The target was an IS200/IS605 family transposase, or possibly one domain of it, from an unclassified Candidatus Dependentiae bacterium. The site lay across two helices and their adjoining loops. The binder was a nanobody, numbered sequentially along its chain.

Target sequence: MYSKLYYHVVWKTKNKEPNIKNEFKKDLYLYIGQIIKTKGWHLIAIGGIENHVHILVQIEPQNTVSDLVCKIKSNSSRFIKLNFDPNFAWQEGYGVLTIDRHSVKRIKNYILNQEEHHKINI

Starting nanobody: QVQLVESGGGLVQAGGSLRLSCAASRRTSSSYSFAWFRQAPGKEREFVAKIGYSGRYKTYGDSVKGRFTISRDKGKNTVYLQMDSLKPEDTAVYYCAAQSIIYLGFDESKIQYWGQGTQVTVSS

Backbone model:
Amino acid sequence: MYSKLYYHVVWKTKNKEPNIKNEFKKDLYLYIGQIIKTKGWHLIAIGGIENHVHILVQIEPQNTVSDLVCKIKSNSSRFIKLNFDPNFAWQEGYGVLTIDRHSVKRIKNYILNQEEHHKINI
Amino acid sequence: QVQLVESGGGLVQAGGSLRLSCAASRRTSSSYSFAWFRQAPGKEREFVAKIGYSGRYKTYGDSVKGRFTISRDKGKNTVYLQMDSLKPEDTAVYYCAAQSIIYLGFDESKIQYWGQGTQVTVSS
């Protein structure tokens, strides 16, 4: 028996502050990917702009999205504070949607093109 | 990939000073933290000092605290170890090490890159 559980998760900077700076955005995304990998989960896509982050992730049935988000937020906030911005914080809460496997490619592309999507919609 | 090249080693009298340099090539994928280790013949490799990406976070081994100072250059691709009040016990090969800042802490068992080492010899 197998399971393929896909989640699209979104969270924001505290008060929507645009403080995910280009200086460290790549390092932040790689760090989040490392957290996900150490938990045995699979990161399919990560993206966002200066005030929020999207991930598409595959997790196992015994894991919860709330535990994943808690681990990511606590560790990545500390990572940013220690290396780049001591005042950085995430907003409490997150959005999550289940993604059927036939939509994975479309959602992946949406996530990877977040800067372009925001330029078009502005 | 990062290549690390140490320089500045040599022979020095006890009580003297020496400054080691570590020049790093930069990959575009992430930023790095740096450390110095040393190994004397027949002994295990010993942690000397580490410095974070910002340059503000520094840690020293107990045997060198107060005598050695780690720093890094603007642009953050060159790391220095200023060694003062040198003792014969400081005689060792000194290695520069680097690890991407995406790893939590500086886990010595997971260091990504090592230099070839530079010899420091302190005569009595």

At the start, binder S31 in CDR1 hydrogen-bonded to target D27, and binder Y53 in CDR2 rested on target F84. Binder CDR3 residues 101–104 covered target D27, L30, Y31, Q34, F79 and F84. All structures and binding outcomes here were estimated by computation, and none was measured.

## Trial 1: S30N, Y103N

S30 in CDR1 grazed target D27 and L30, while Y103 in CDR3 lay against target Q34. Against the starting design, the predicted verdict was detrimental. No reliable pose emerged. Losing the aromatic surface at 103 may have mattered, though neither substitution was tested alone.

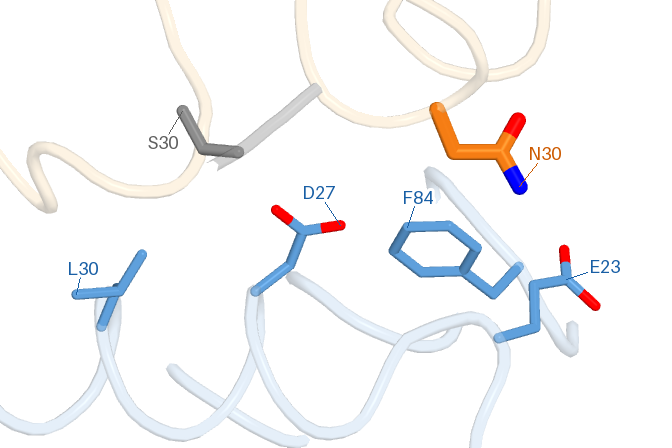
S30N overlaid on the earlier pose near target E23, D27, L30 and F84, with the old side chain gray, the new one orange and target residues blue. Here and below, any dashes link polar atoms that lie close in one sampled model; a bond that most other predictions lack is treated as absent in the text.

## Trial 2: G55S, R56S

Neither CDR2 residue had a steady target contact. The mutant was classified as reducing predicted affinity. Its placement was uncertain, and the earlier contacts did not explain the loss.

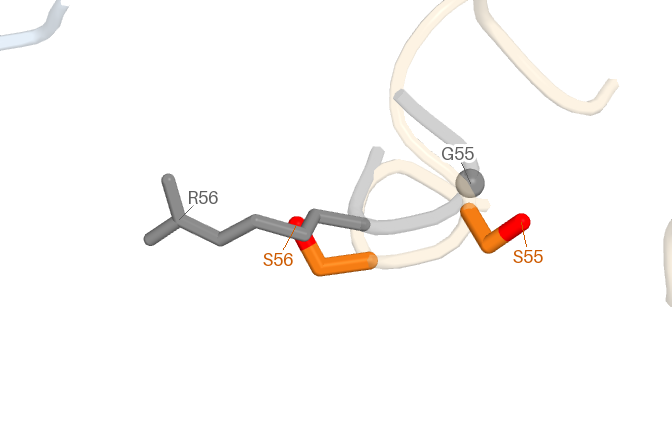
G55S and R56S overlaid on the earlier pose, with no target residue close enough to draw.

## Trial 3: S54G, Y103L, K110R

S54 in CDR2 brushed target L82 and N83. In CDR3, Y103 touched target Q34 and K110 had no stable partner. Versus the current lead, the variant was predicted to bind worse. It could not be placed confidently; a looser CDR2 or the missing tyrosine ring could have contributed.

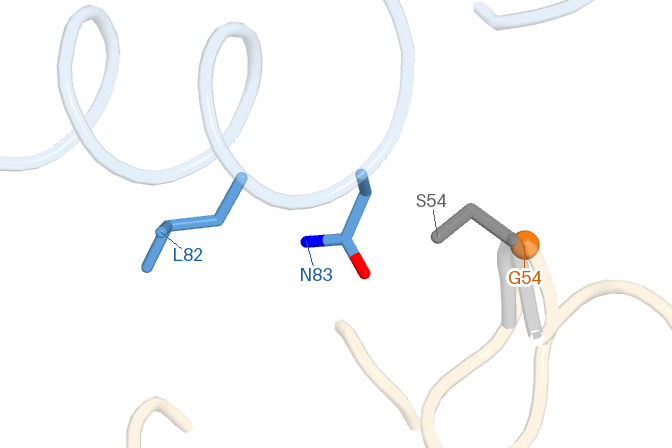
S54G overlaid on the earlier pose beside target L82 and N83.

## Trial 4: T28S, G55S, I102L

T28 in CDR1 and G55 made no lasting contact, while I102 in CDR3 sat against target D27, L30 and Y31. The computed verdict was detrimental. No dependable pose resulted. Leucine branches differently from isoleucine and may have fitted this helix less well.

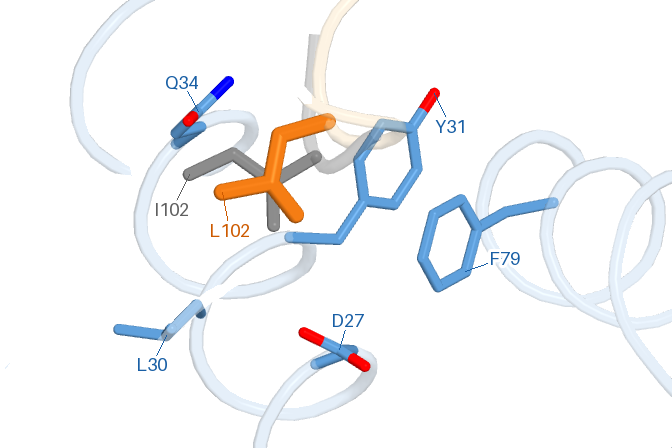
I102L with target D27, L30, Y31, Q34 and F79.

## Trial 5: S31K, Y57V

Binder S31 hydrogen-bonded to target D27 through backbone and side chain; Y57 in CDR2 had no steady contact. The mutant was classified as strongly enhancing predicted affinity and became the current lead.

K31 formed a salt bridge with target D27, packed against D27 and F84, and hydrogen-bonded to the E23 backbone. V57 just reached target L82. In CDR3, I101 traded target D27 for N83, I102 lost target Y31, and L104 gained target I35 and T38. A long, positive side chain plausibly suited the acidic patch, although V57 may have shared the credit.

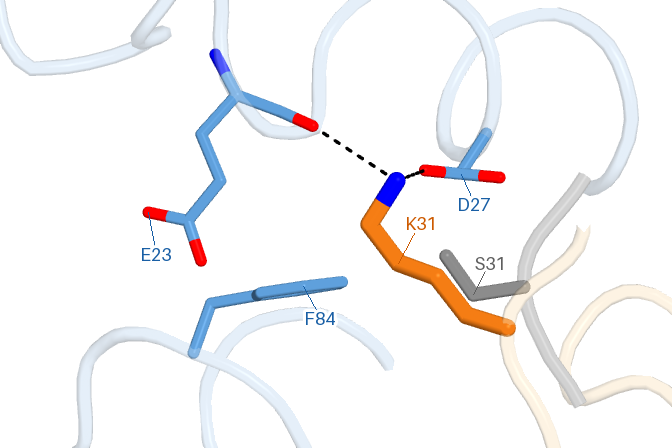
S31K with target E23, D27 and F84.

## Trial 6: G55S, I102F, E108P

I102 now touched target D27 and L30, while G55 and CDR3's E108 had no steady partners. Versus the current lead, this variant was predicted to bind better, and all three substitutions were kept.

F102 added target Y31 and F79, probably because its ring filled more of the hydrophobic surface between the helices. S55 and P108 made no steady contact. The pose shifted: binder Y53 and S54 formed backbone hydrogen bonds with the target N83 backbone, and S54 exchanged its bond to the target L82 backbone for one to that of F84. K31 left target F84.

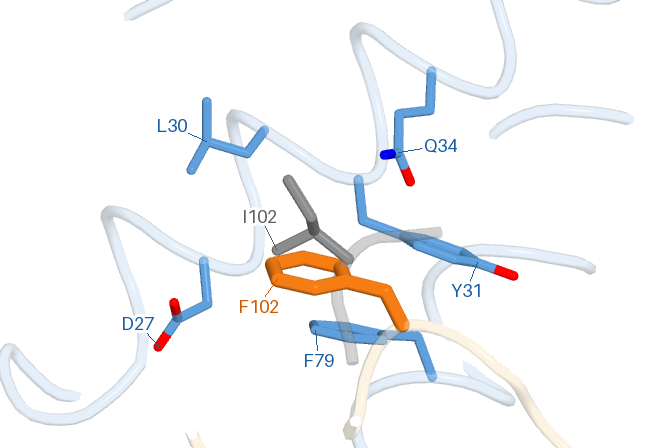
I102F with target D27, L30, Y31, Q34 and F79.

## Trial 7: K50W, G52T, I101L

In CDR2, K50 grazed target L82, and G52 grazed L82 and N83. I101 packed against target D27, F79, N83 and F84, with a backbone hydrogen bond to N83. The predicted verdict was strongly detrimental.

W50 found no partner, T52 leaned on target L82, and L101 kept only its packing with target F79 and N83. The Y53 and S54 backbone bonds to target N83 disappeared, as did K31's bond to E23. Added bulk may have displaced CDR2, while leucine apparently filled the space at 101 less fully.

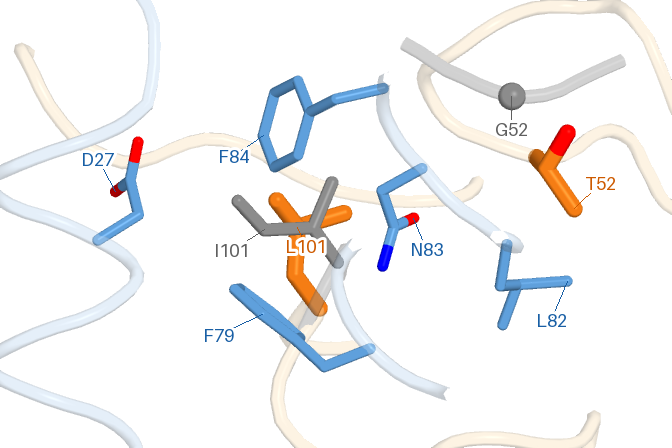
I101L and G52T with target D27, F79, L82, N83 and F84.

## Trial 8: Y53V, V57M

Y53 bonded to the target N83 backbone and rested on F84. V57 by now nestled against target L82, F84, D85 and P86. The mutant was classified as sharply reducing predicted affinity. The pose became unreliable, perhaps because valine could not replace the ring or methionine crowded the target loop.

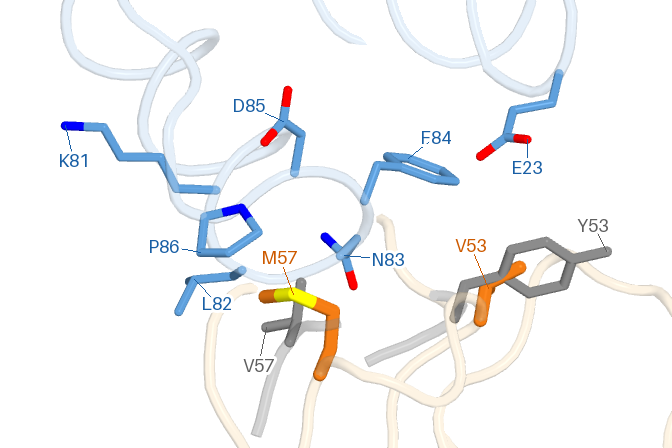
V57M and Y53V with target E23 and residues K81 through P86.

## Trial 9: Y53G, R56F, L104D

Y53 held target N83 and F84. R56 now made a salt bridge with target D85 and a hydrogen bond to the F84 backbone, while L104 lay against target Y31, R78, F79 and L82. Versus the current lead, much worse binding was predicted. No trustworthy pose remained. Removing a ring, removing a charge pair and putting an acid on a largely hydrophobic patch were all plausible causes.

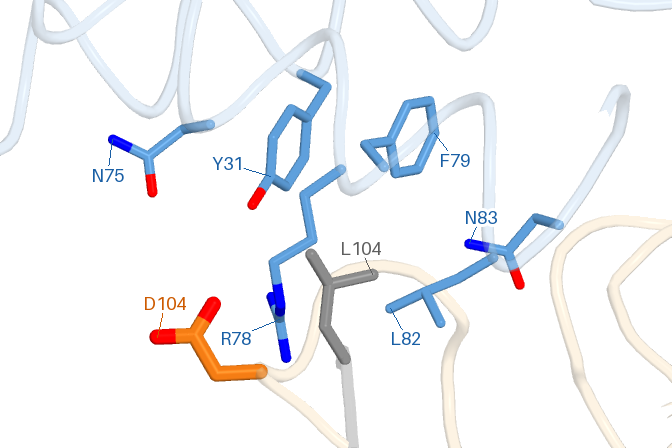
L104D with target Y31, N75, R78, F79, L82 and N83.

## Trial 10: G52Y, V57L, G105F

G52 skimmed target L82 and N83, V57 sat against target L82 and F84–P86, and G105 in CDR3 brushed target R78. The computed verdict was strongly detrimental. The binder had no well-defined placement. Each substitution added volume near the target, suggesting crowding.

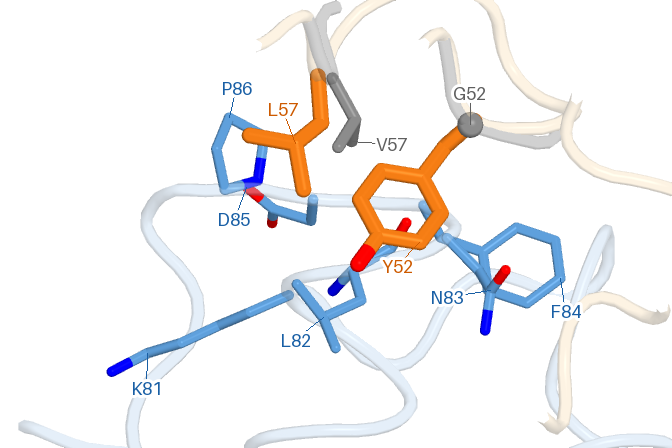
V57L and G52Y overlaid on the earlier pose beside target K81 through P86.

## Trial 11: K31S, F34M, F102L

Binder K31 engaged target E23 and D27, binder F34 in CDR1 had no steady contact, and F102 spanned target D27, L30, Y31 and F79. The mutant was classified as greatly reducing predicted affinity. Its pose was uncertain, probably because the salt bridge and the aromatic ring were removed together.

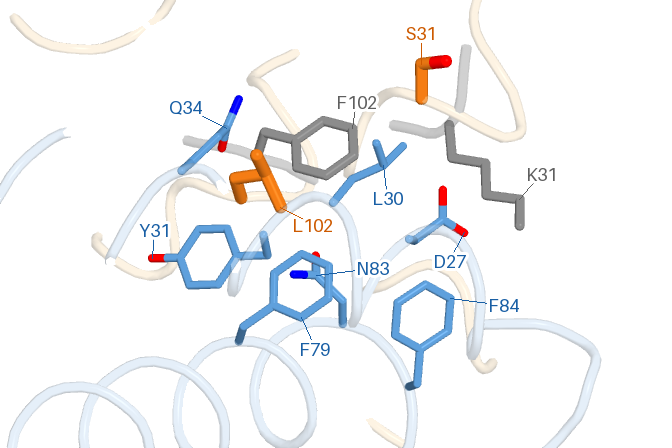
F102L and K31S overlaid on the earlier pose with target D27, L30, Y31, Q34, F79, N83 and F84.

## Trial 12: V57I, I101L

V57 touched target L82 and F84–P86, and I101 touched target D27, F79, N83 and F84. Versus the current lead, the variant was expected to bind far worse. No confident placement was found. Both substitutions preserved hydrophobicity, so exact shape seemed to matter at one or both positions.

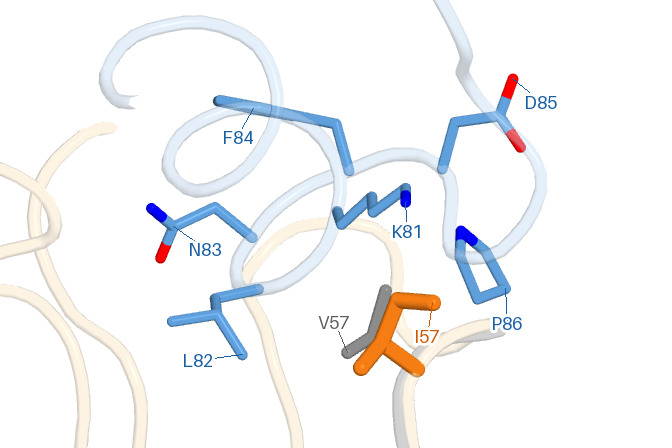
V57I overlaid on the earlier pose beside target K81 through P86.

## Trial 13: R56S, F102I

R56 paired with target D85 and the F84 backbone, while F102 reached across both target helices. The predicted verdict was strongly detrimental. The complex could not be modelled reliably. Serine cannot form the salt bridge, and isoleucine probably covered less surface than the ring.

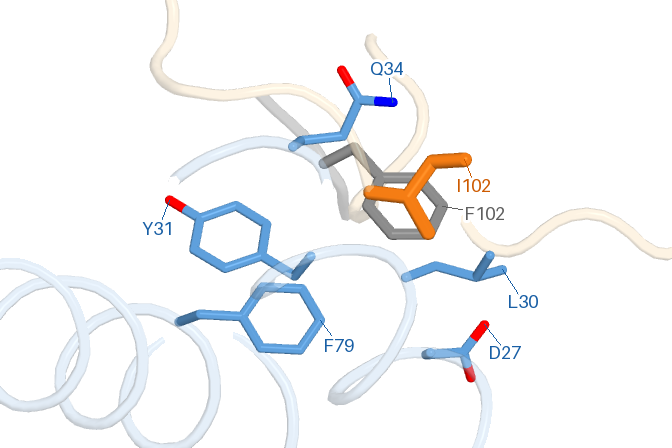
F102I with target D27, L30, Y31, Q34 and F79.

## Trial 14: Q99I, F106T

Neither CDR3 residue touched the target consistently. The mutant was classified as enhancing predicted affinity and became the current lead.

I99 and T106 also made no steady contact. Binder R56 gained packing with target P86, and K31 moved its packing from target D27 to F84 while keeping the salt bridge. The contacts did not clearly explain the gain; an indirect effect on CDR3 shape was possible.

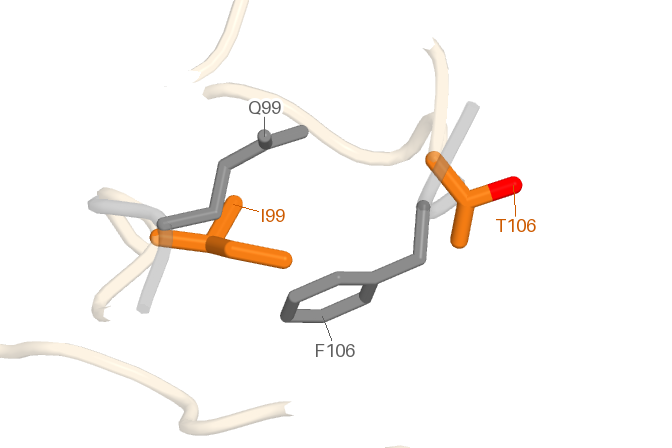
Q99I and F106T, with no target residue close enough to draw.

## Trial 15: K31S, Q112E

Binder K31 held its salt bridge to target D27 and rested on F84; Q112 in CDR3 had no steady partner. Versus the current lead, the variant was predicted to bind much worse.

S31 only grazed target D27, E112 made no steady contact, and R56 lost target P86. The missing lysine was the likeliest cause, consistent with trials 5 and 11.

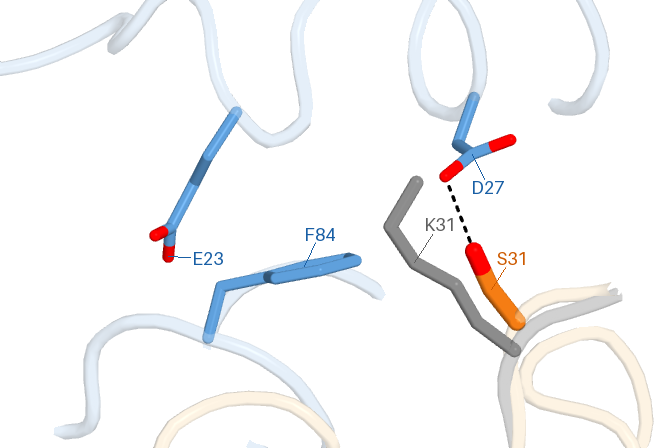
K31S with target E23, D27 and F84.

## Trial 16: T28S, F34M, I111V

Binder T28 and F34 in CDR1 and I111 in CDR3 all lacked steady target contacts. The computed verdict was inconsequential, and the current lead stayed.

The replacements made none either. In CDR2, S54 and S55 gained bonds to the target L82–N83 backbone, while Y53 lost its bond to N83 and S54 left F84. These exchanges apparently balanced out. The tolerance of F34M suggested that trial 11's loss came from its other substitutions.

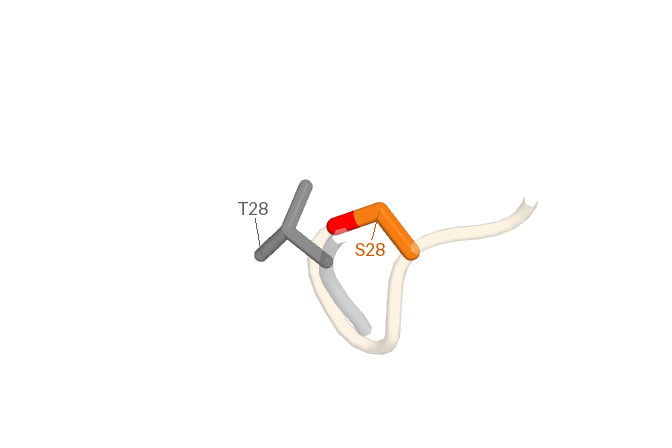
T28S, with no target residue close enough to draw.

## Trial 17: F34M, K58A, Q112D

Binder F34, CDR2's K58 and Q112 had no lasting target partners. The mutant was classified as neutral for predicted affinity and was not kept.

The new residues also stayed out of contact, and the CDR2 bonds rearranged as in trial 16. An acid was tolerated at 112, further implicating K31S in trial 15.

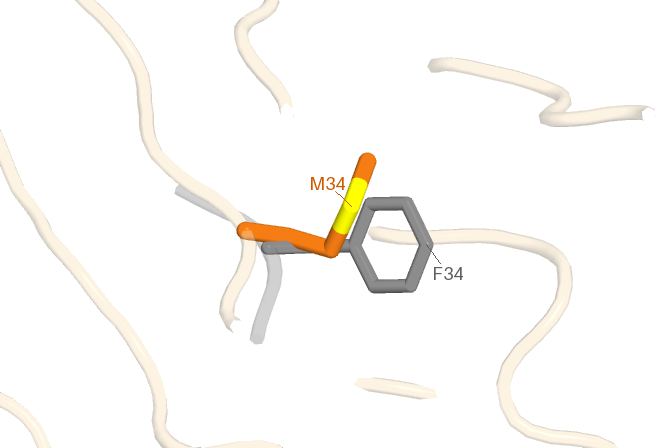
F34M, with no target residue close enough to draw.

## Trial 18: R56S, F102I, P108E

R56 engaged target F84, D85 and P86, F102 covered target D27, L30, Y31 and F79, and P108 had no steady contact. Versus the current lead, far worse binding was predicted.

S56 and E108 had no stable partners, and I102 kept only target Y31. Binder S54 lost its bond to the target F84 backbone, and V57 lost target P86. As in trial 13, the shorter side chains probably weakened the hold on both loop and helices.

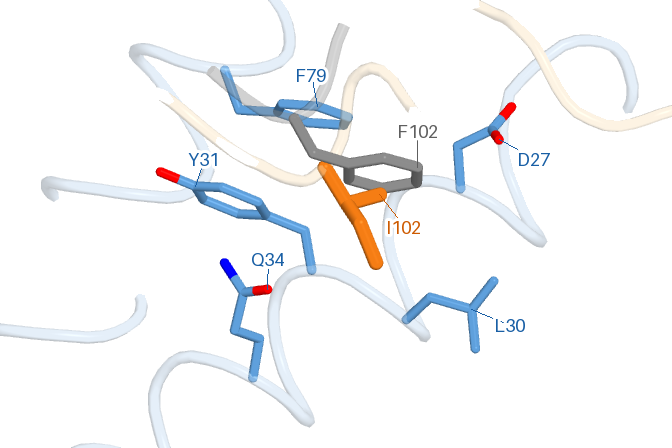
F102I with target D27, L30, Y31, Q34 and F79.

## Final design and target preferences

The best design came from trial 14 and carried S31K, G55S, Y57V, Q99I, I102F, F106T and E108P. It had a confidently modelled interface and was predicted to bind far better than the start.

Final sequence: QVQLVESGGGLVQAGGSLRLSCAASRRTSSKYSFAWFRQAPGKEREFVAKIGYSSRVKTYGDSVKGRFTISRDKGKNTVYLQMDSLKPEDTAVYYCAAISIFYLGTDPSKIQYWGQGTQVTVSS

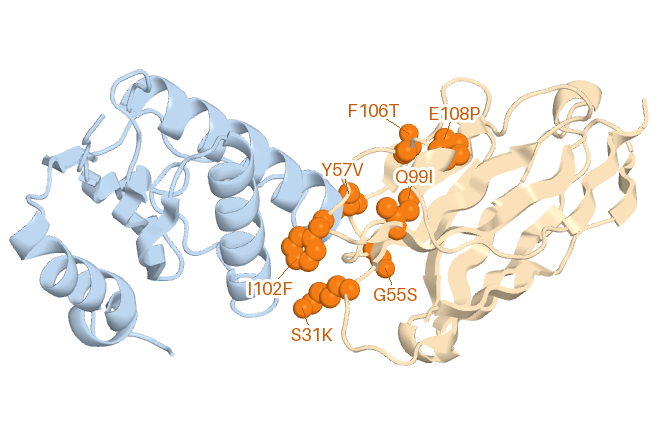
The final complex, with the target pale blue, the binder pale orange and side chains that differ from the start as orange spheres.

The predictions favored positive side chains at two binder positions: K31 facing target D27, and R56 facing target D85. Between them they favored a shaped hydrophobic surface, with I101 on target F79 and F84, aromatic F102 across target L30, Y31 and F79, and L104 on target F79 and L82. In CDR2, they favored Y53 on target F84, compact V57 against target L82 and P86, and backbone bonds from Y53 and S54 to target N83.

The predictions disfavored serine at binder 31 or 56, leucine at 101, aliphatic residues in place of F102, an acid at 104, loss of the Y53 ring, and added bulk at 52, 57 or 105. Every substitution was tested in combination, so these individual preferences remained inferences.